# Fitting a minibinder to dTMP kinase

A leucine near the end of a surface helix sits in the middle of this site on dTMP kinase from Paenibacillus, with a histidine and a tyrosine close by. Facing it is a 67-residue minibinder with three helices. Every structure and outcome here is computed, so a prediction, not a laboratory experiment, settles how each candidate fares.

Target sequence: MRRTGHLVVVEGISACGKSHLIEQLAPHLLLYGHSVYVFEWNSNRVIRALTAYLVKKRWLTTNIYSFLQWISFMVDYFCIIIPKLAWGHTLICDRYIYTGLVRDEANQANPKFGNWLLKWARKPDLVFFVDRSPEECYQRMLLRGKKLFHMNQAILSNEQIKNKDLFYLRRCRRIYHRIFSQLMRSQSLQVHILRDGWDEMLFYVDSYFTDHQFMETKAR

Starting binder: DLLRRLRRFFRRRSDDDDDDADDAALAAVASLLYRRLREYVREGLIKMSEDSIRALVRYYVRRFRRR

The central leucine is the target's L31. At the start, binder residues L3, L33, R36, L37, Y40 and Y60 surround it, while the binder's loop lies over target P27 and L30, and its helix 3 reaches target W198, D199 and L202. Mutations are always in the binder, and each candidate is built on and compared with the baseline, the best design so far.

## The surface around target L31

What happens when L2→Y in helix 1 is paired with Y59→M in helix 3? Computed binding goes down sharply, and the complex has no reliable placement. In the baseline, L2 hydrogen bonds to target L31 through its backbone, while Y59 rests on target W198 and L202 and hydrogen bonds to D199. Methionine lacks both the ring and the hydroxyl, a plausible cost, though either mutation could be responsible.

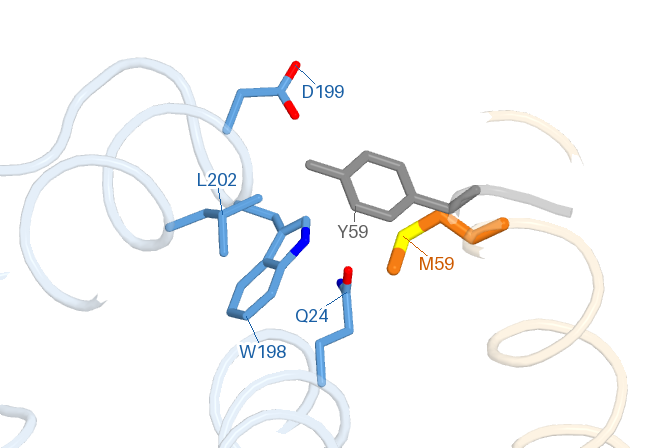
Y59→M beside target Q24, W198, D199 and L202, with the old side chain in gray, the new one in orange and the target in blue. Here and below, any dashes link polar atoms that lie close in one sampled model; some don't hold up in repeat predictions, and the text doesn't count them.

How does L3→F in helix 1 fare alongside I46→E in the loop? The pair sends computed binding far down and leaves the binder's position uncertain. L3 normally nestles against target L31 and Y32, and I46 covers target A26, P27 and L30. A carboxylate is probably ill suited to that nonpolar patch, but its effect cannot be separated from that of the bulkier phenylalanine.

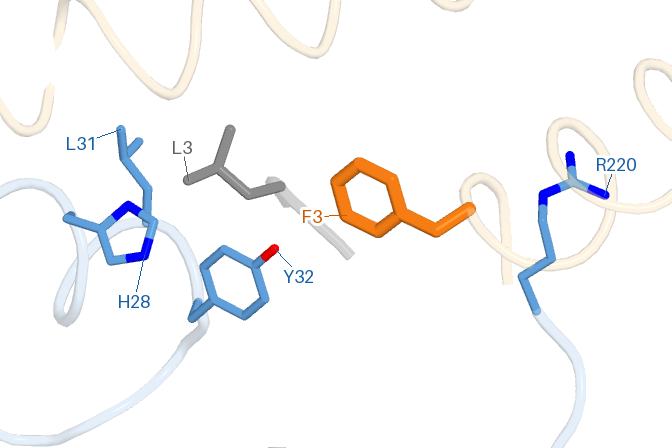
L3→F, laid onto the earlier design's pose, near target H28, L31 and Y32.

What does L3→W do alone? Computed binding goes down, and no trustworthy arrangement emerges. Leucine fits against target L31 and Y32 while its backbone bonds to L31. The much larger indole ring may be hard to accommodate among its present neighbors.

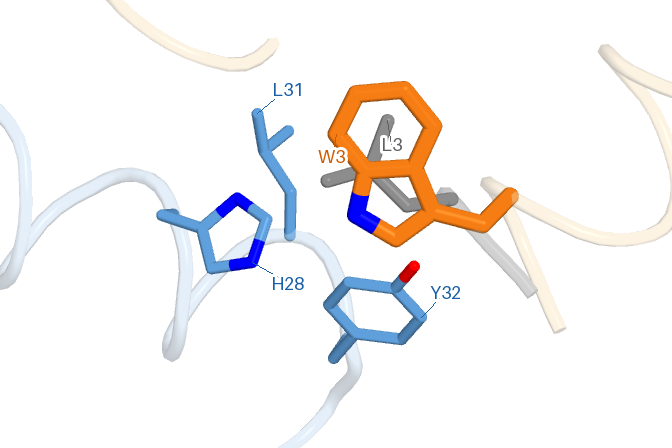
L3→W with target H28, L31 and Y32.

Suppose R7→K, L37→M and Y60→W come together, one in each helix: what follows? There is a large drop in computed binding, with the docking unresolved. R7 had a hydrogen bond to target Y32 and a salt bridge to D206. L37 and Y60 both leaned on target L31, and Y60 also hydrogen bonded to H28. These mutations look conservative, yet lysine offers fewer hydrogen-bond donors, methionine has a different shape and tryptophan has no hydroxyl. Any of them might matter.

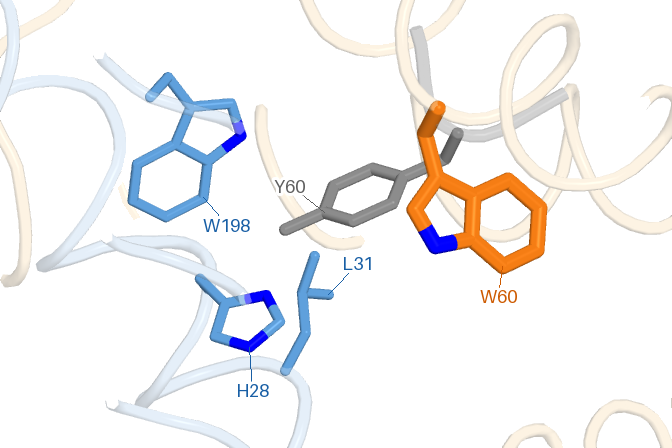
Y60→W, laid onto the earlier design's pose, near target H28, L31 and W198.

And if L3→F is combined with R36→S in helix 2 and R63→F in helix 3? Computed binding goes down steeply, and the prediction cannot place the binder with confidence. L3 and R36 both bordered target L31, while R63 paired with target D199 and lay against L202. Serine is probably too short to reach L31, and phenylalanine cannot form a salt bridge, but no single mutation can be blamed.

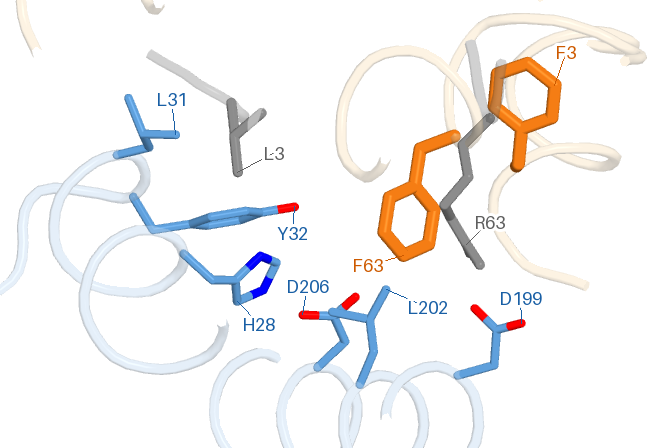
L3→F and R63→F, laid onto the earlier design's pose, with target H28, L31, Y32, D199, L202 and D206.

## Helix 2, the loop and the edges of the site

What is the effect of Y40→L in helix 2? This one mutation takes computed binding down a long way, leaving no dependable model of the complex. Y40 lies across target L30 and L31 and hydrogen bonds to the backbone of L30. Leucine keeps the hydrophobic character but loses the reach and the hydroxyl, which suggests that a greasy side chain is not enough here.

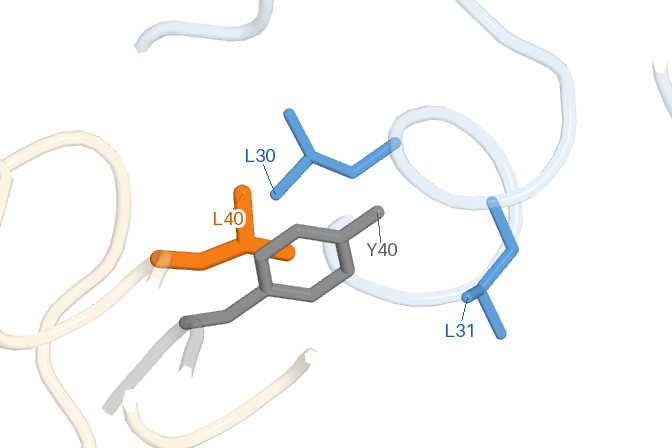
Y40→L next to target L30 and L31.

How do the loop mutations K47→R and M48→Y turn out? Down goes computed binding, by a wide margin, and the binding mode is unclear. K47 only grazed target E23, whereas M48 sat against target P27. A rigid ring may follow the proline's surface less well than flexible methionine, although the arginine could also contribute.

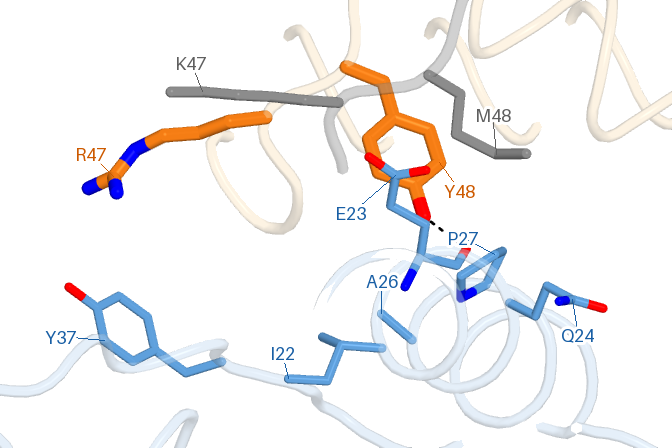
M48→Y and K47→R near target E23, Q24, A26 and P27.

What comes of making L3→I, Y40→A and Y60→I at once? Computed binding goes down heavily, with no convincing fit. All the original residues touched target L31, and the tyrosines also hydrogen bonded to target H28 and the L30 backbone. The replacements cannot make those side-chain bonds and probably leave L31 less covered, though their separate effects are unknown.

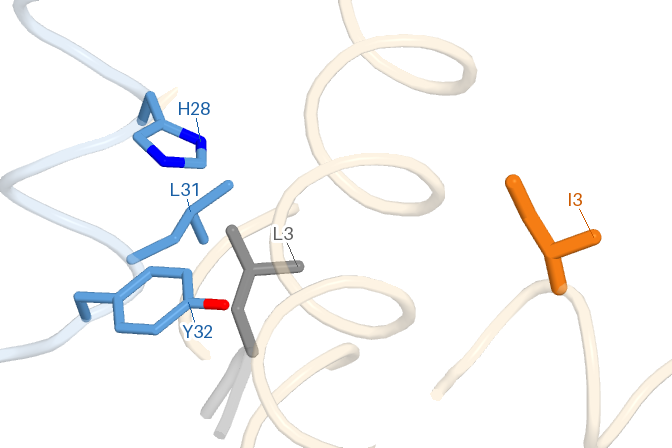
L3→I, laid onto the earlier design's pose, beside target H28, L31 and Y32.

Does R4→W in helix 1 make a difference? Computed binding stays about level, so the baseline is unchanged. Arginine lay against target Y32, and tryptophan does the same. The position seems to tolerate a large ring, which here finds no new partner.

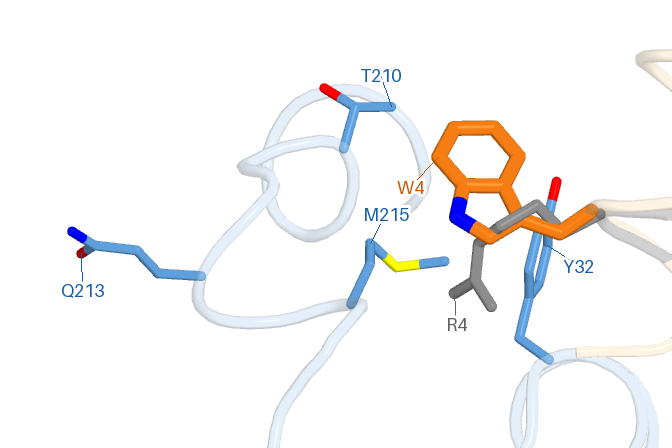
R4→W with target Y32, T210, Q213 and M215.

Where do L33→F and Y40→W, both in helix 2, lead? They bring computed binding down severely, and the binder has no settled position. L33 touched target L31, and Y40 spanned target L30 and L31. Enlarging both may crowd the leucines, and tryptophan cannot put a donor where the tyrosine hydroxyl was. That fits the other replacements of Y40, although L33→F may share the blame.

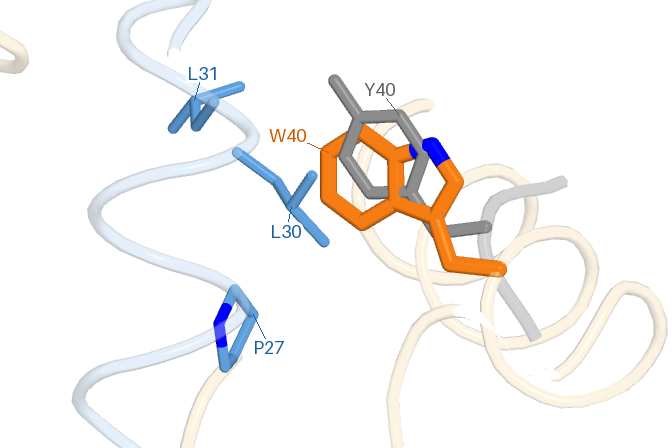
Y40→W near target P27, L30 and L31.

What about R4→W together with L45→R in the loop? Computed binding goes up, and this candidate becomes the baseline. W4 now extends beyond target Y32 to F209, T210 and Q213. R45 keeps the leucine's contact with target L30, presumably through the nonpolar stretch of its side chain. Elsewhere, binder R63 gains a salt bridge to target D206, and Y59 loses its hydrogen bond to D199. Since R4→W alone was neutral, the gain appears to need L45→R, but whether that mutation would help by itself is untested.

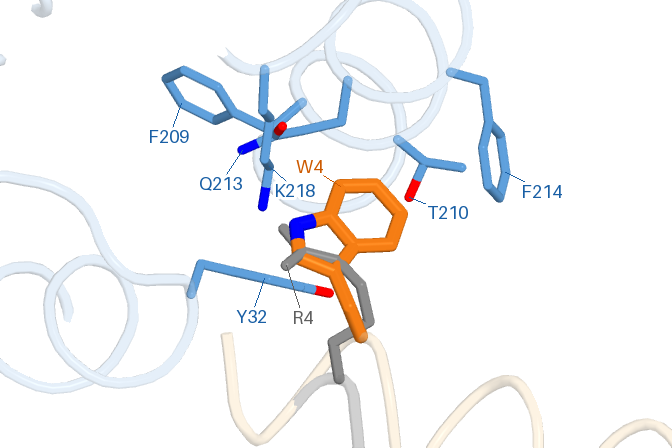
R4→W among target Y32, F209, T210, Q213, F214 and K218.

## Where helices 1 and 3 meet the target

With W4 and R45 in place, how does L56→M in helix 3 do? Computed binding goes down. Leucine touched target P27 and W198, while methionine keeps P27, leaves W198 and reaches Q24 and H28. Binder L3 also meets target H28, R7 forms a salt bridge with D206, and Y59 regains its bond to D199. Losing W198 may cost something, but these contacts do not clearly explain the decline.

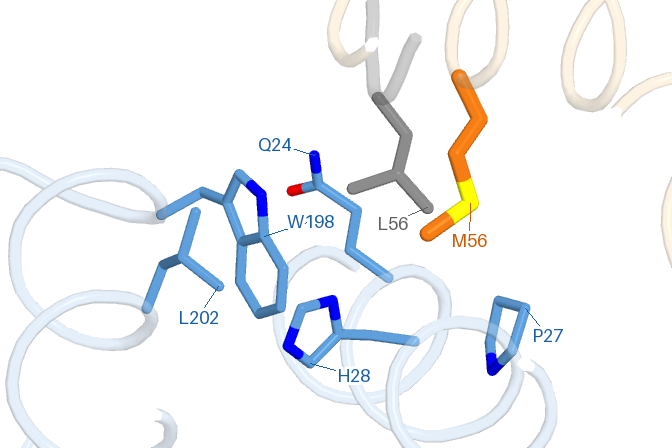
L56→M with target Q24, P27, H28, W198 and L202.

What does L3→W do on this baseline? The result is a steep fall in computed binding and no credible docked structure. As before, the mutation removes a leucine that fits against target L31 and Y32. Having W4 and R45 is evidently not enough to accommodate the indole.

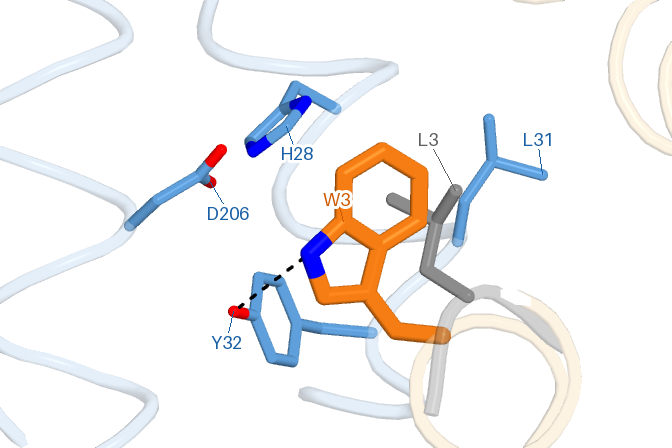
L3→W beside target H28, L31, Y32 and D206.

What if L3→W comes with D23→E in helix 2 and R63→F in helix 3? Computed binding goes up greatly, and all three mutations enter the baseline. W3 keeps the backbone bond to target L31, lies against H28, L31, Y32 and D206, and hydrogen bonds to D206. F63 gives up the arginine's salt bridge with D206 and settles on target L202. Position 23 has no lasting target contact before or after.

The neighbors adjust too. Binder W4 and R7 engage target D206, and Y59 bonds to D199 again. Meanwhile binder D1 loses its backbone bond to target L31, R36 leaves L31, and R7 loses its bond to Y32. One reading is that replacing R63 lets W3 settle beside D206, where its ring NH can donate a hydrogen bond that phenylalanine could not. This would fit the earlier results at both positions, but no candidate separates R63→F from D23→E.

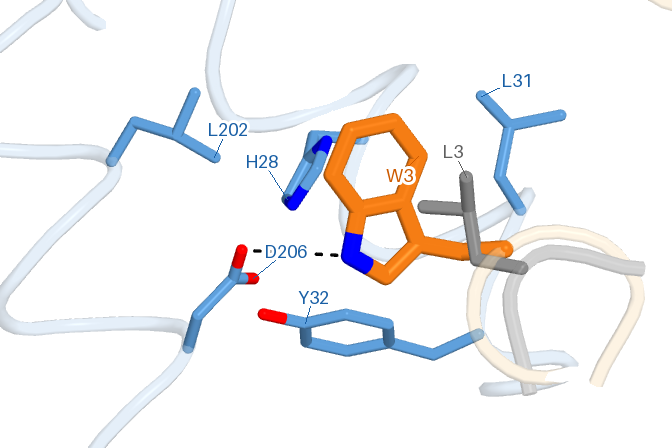
L3→W among target H28, L31, Y32, L202 and D206.

How does the design respond to L2→F in helix 1 with L56→Y and Y60→R in helix 3? Computed binding goes down drastically, and the modelled placement becomes unreliable. L2 contributed a backbone bond to target L31, L56 touched target Q24 and P27, and Y60 covered H28 and L31 while hydrogen bonding to H28. Tyrosine may be too bulky at 56, and arginine a poor substitute for the ring at 60, but the mutations cannot be judged separately.

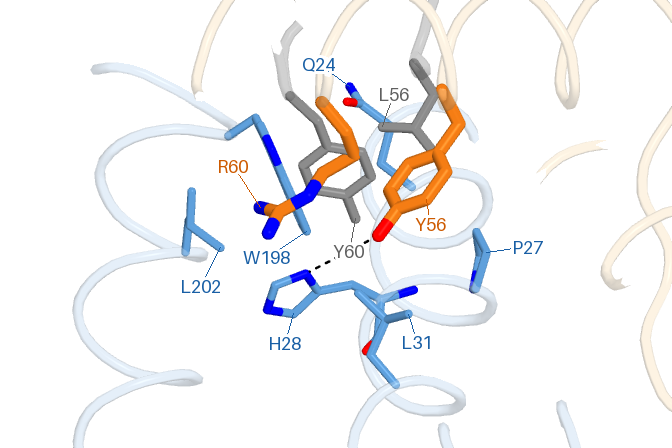
L56→Y and Y60→R with target Q24, P27, H28, L31, W198 and L202.

What does L56→M do now that W3, E23 and F63 are present? Computed binding goes up, and the methionine is kept. It retains the leucine's contacts with target Q24 and P27 and adds H28. In this baseline L56 no longer touches target W198, so the mutation may now add contact without giving any up. That could explain why the same change lowered computed binding earlier.

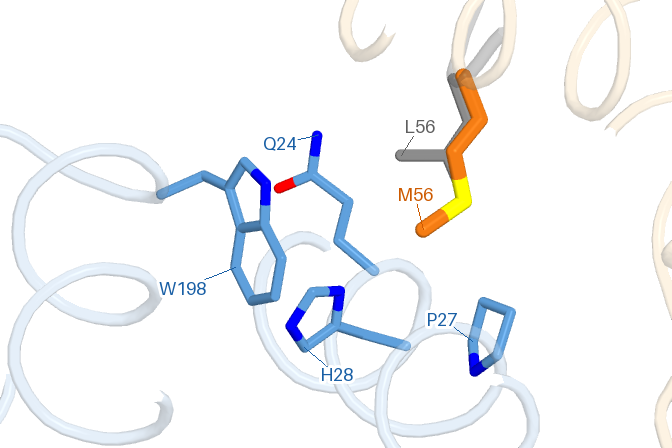
L56→M near target Q24, P27, H28 and W198.

## The whole interface

This last candidate is the best overall. It carries L3→W, R4→W, D23→E, L45→R, L56→M and R63→F, its computed binding is far above the starting design's, and its interface is predicted with confidence.

Final binder: DLWWRLRRFFRRRSDDDDDDADEAALAAVASLLYRRLREYVREGRIKMSEDSIRAMVRYYVRFFRRR

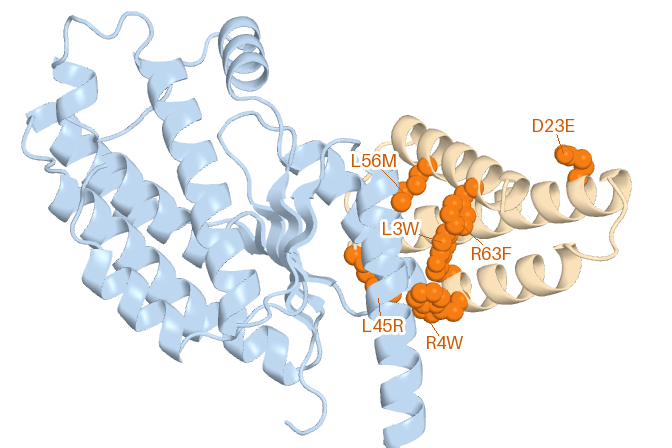
The final complex, with the target in pale blue, the binder in pale orange and the side chains that differ from the start as orange spheres.

The predictions favor a binder that encloses target L31. Binder positions 1 to 3 hold it through backbone hydrogen bonds, L33 and L37 supply aliphatic packing, and Y40 and Y60 combine ring contact with hydrogen bonds to the target's L30 backbone and H28. The evidence for tyrosine is clearest at 40, the one of these two positions changed alone.

Over target A26, P27 and L30, the favored design keeps nonpolar I46 and M48, with flexible M56 reaching Q24 and H28. At the rim, binder R45 lies on target L30 and hydrogen bonds to the backbone of H34. Along the target's other helix, the predictions favor aromatic rings with polar partners for the acids: binder W3 and R7 at target D206, W4 stretching from Y32 to F209, T210 and Q213, Y59 at W198 and D199, and F63 on L202.

The predictions argue against replacing Y40 and, less directly, against changing Y59 or Y60, putting an acid at 46, or adding bulk at 33, 48 or 56. They also warn against judging a side chain apart from its neighbors: tryptophan at 3 is favored only in the company of E23 and F63, and methionine at 56 only once all three are in place.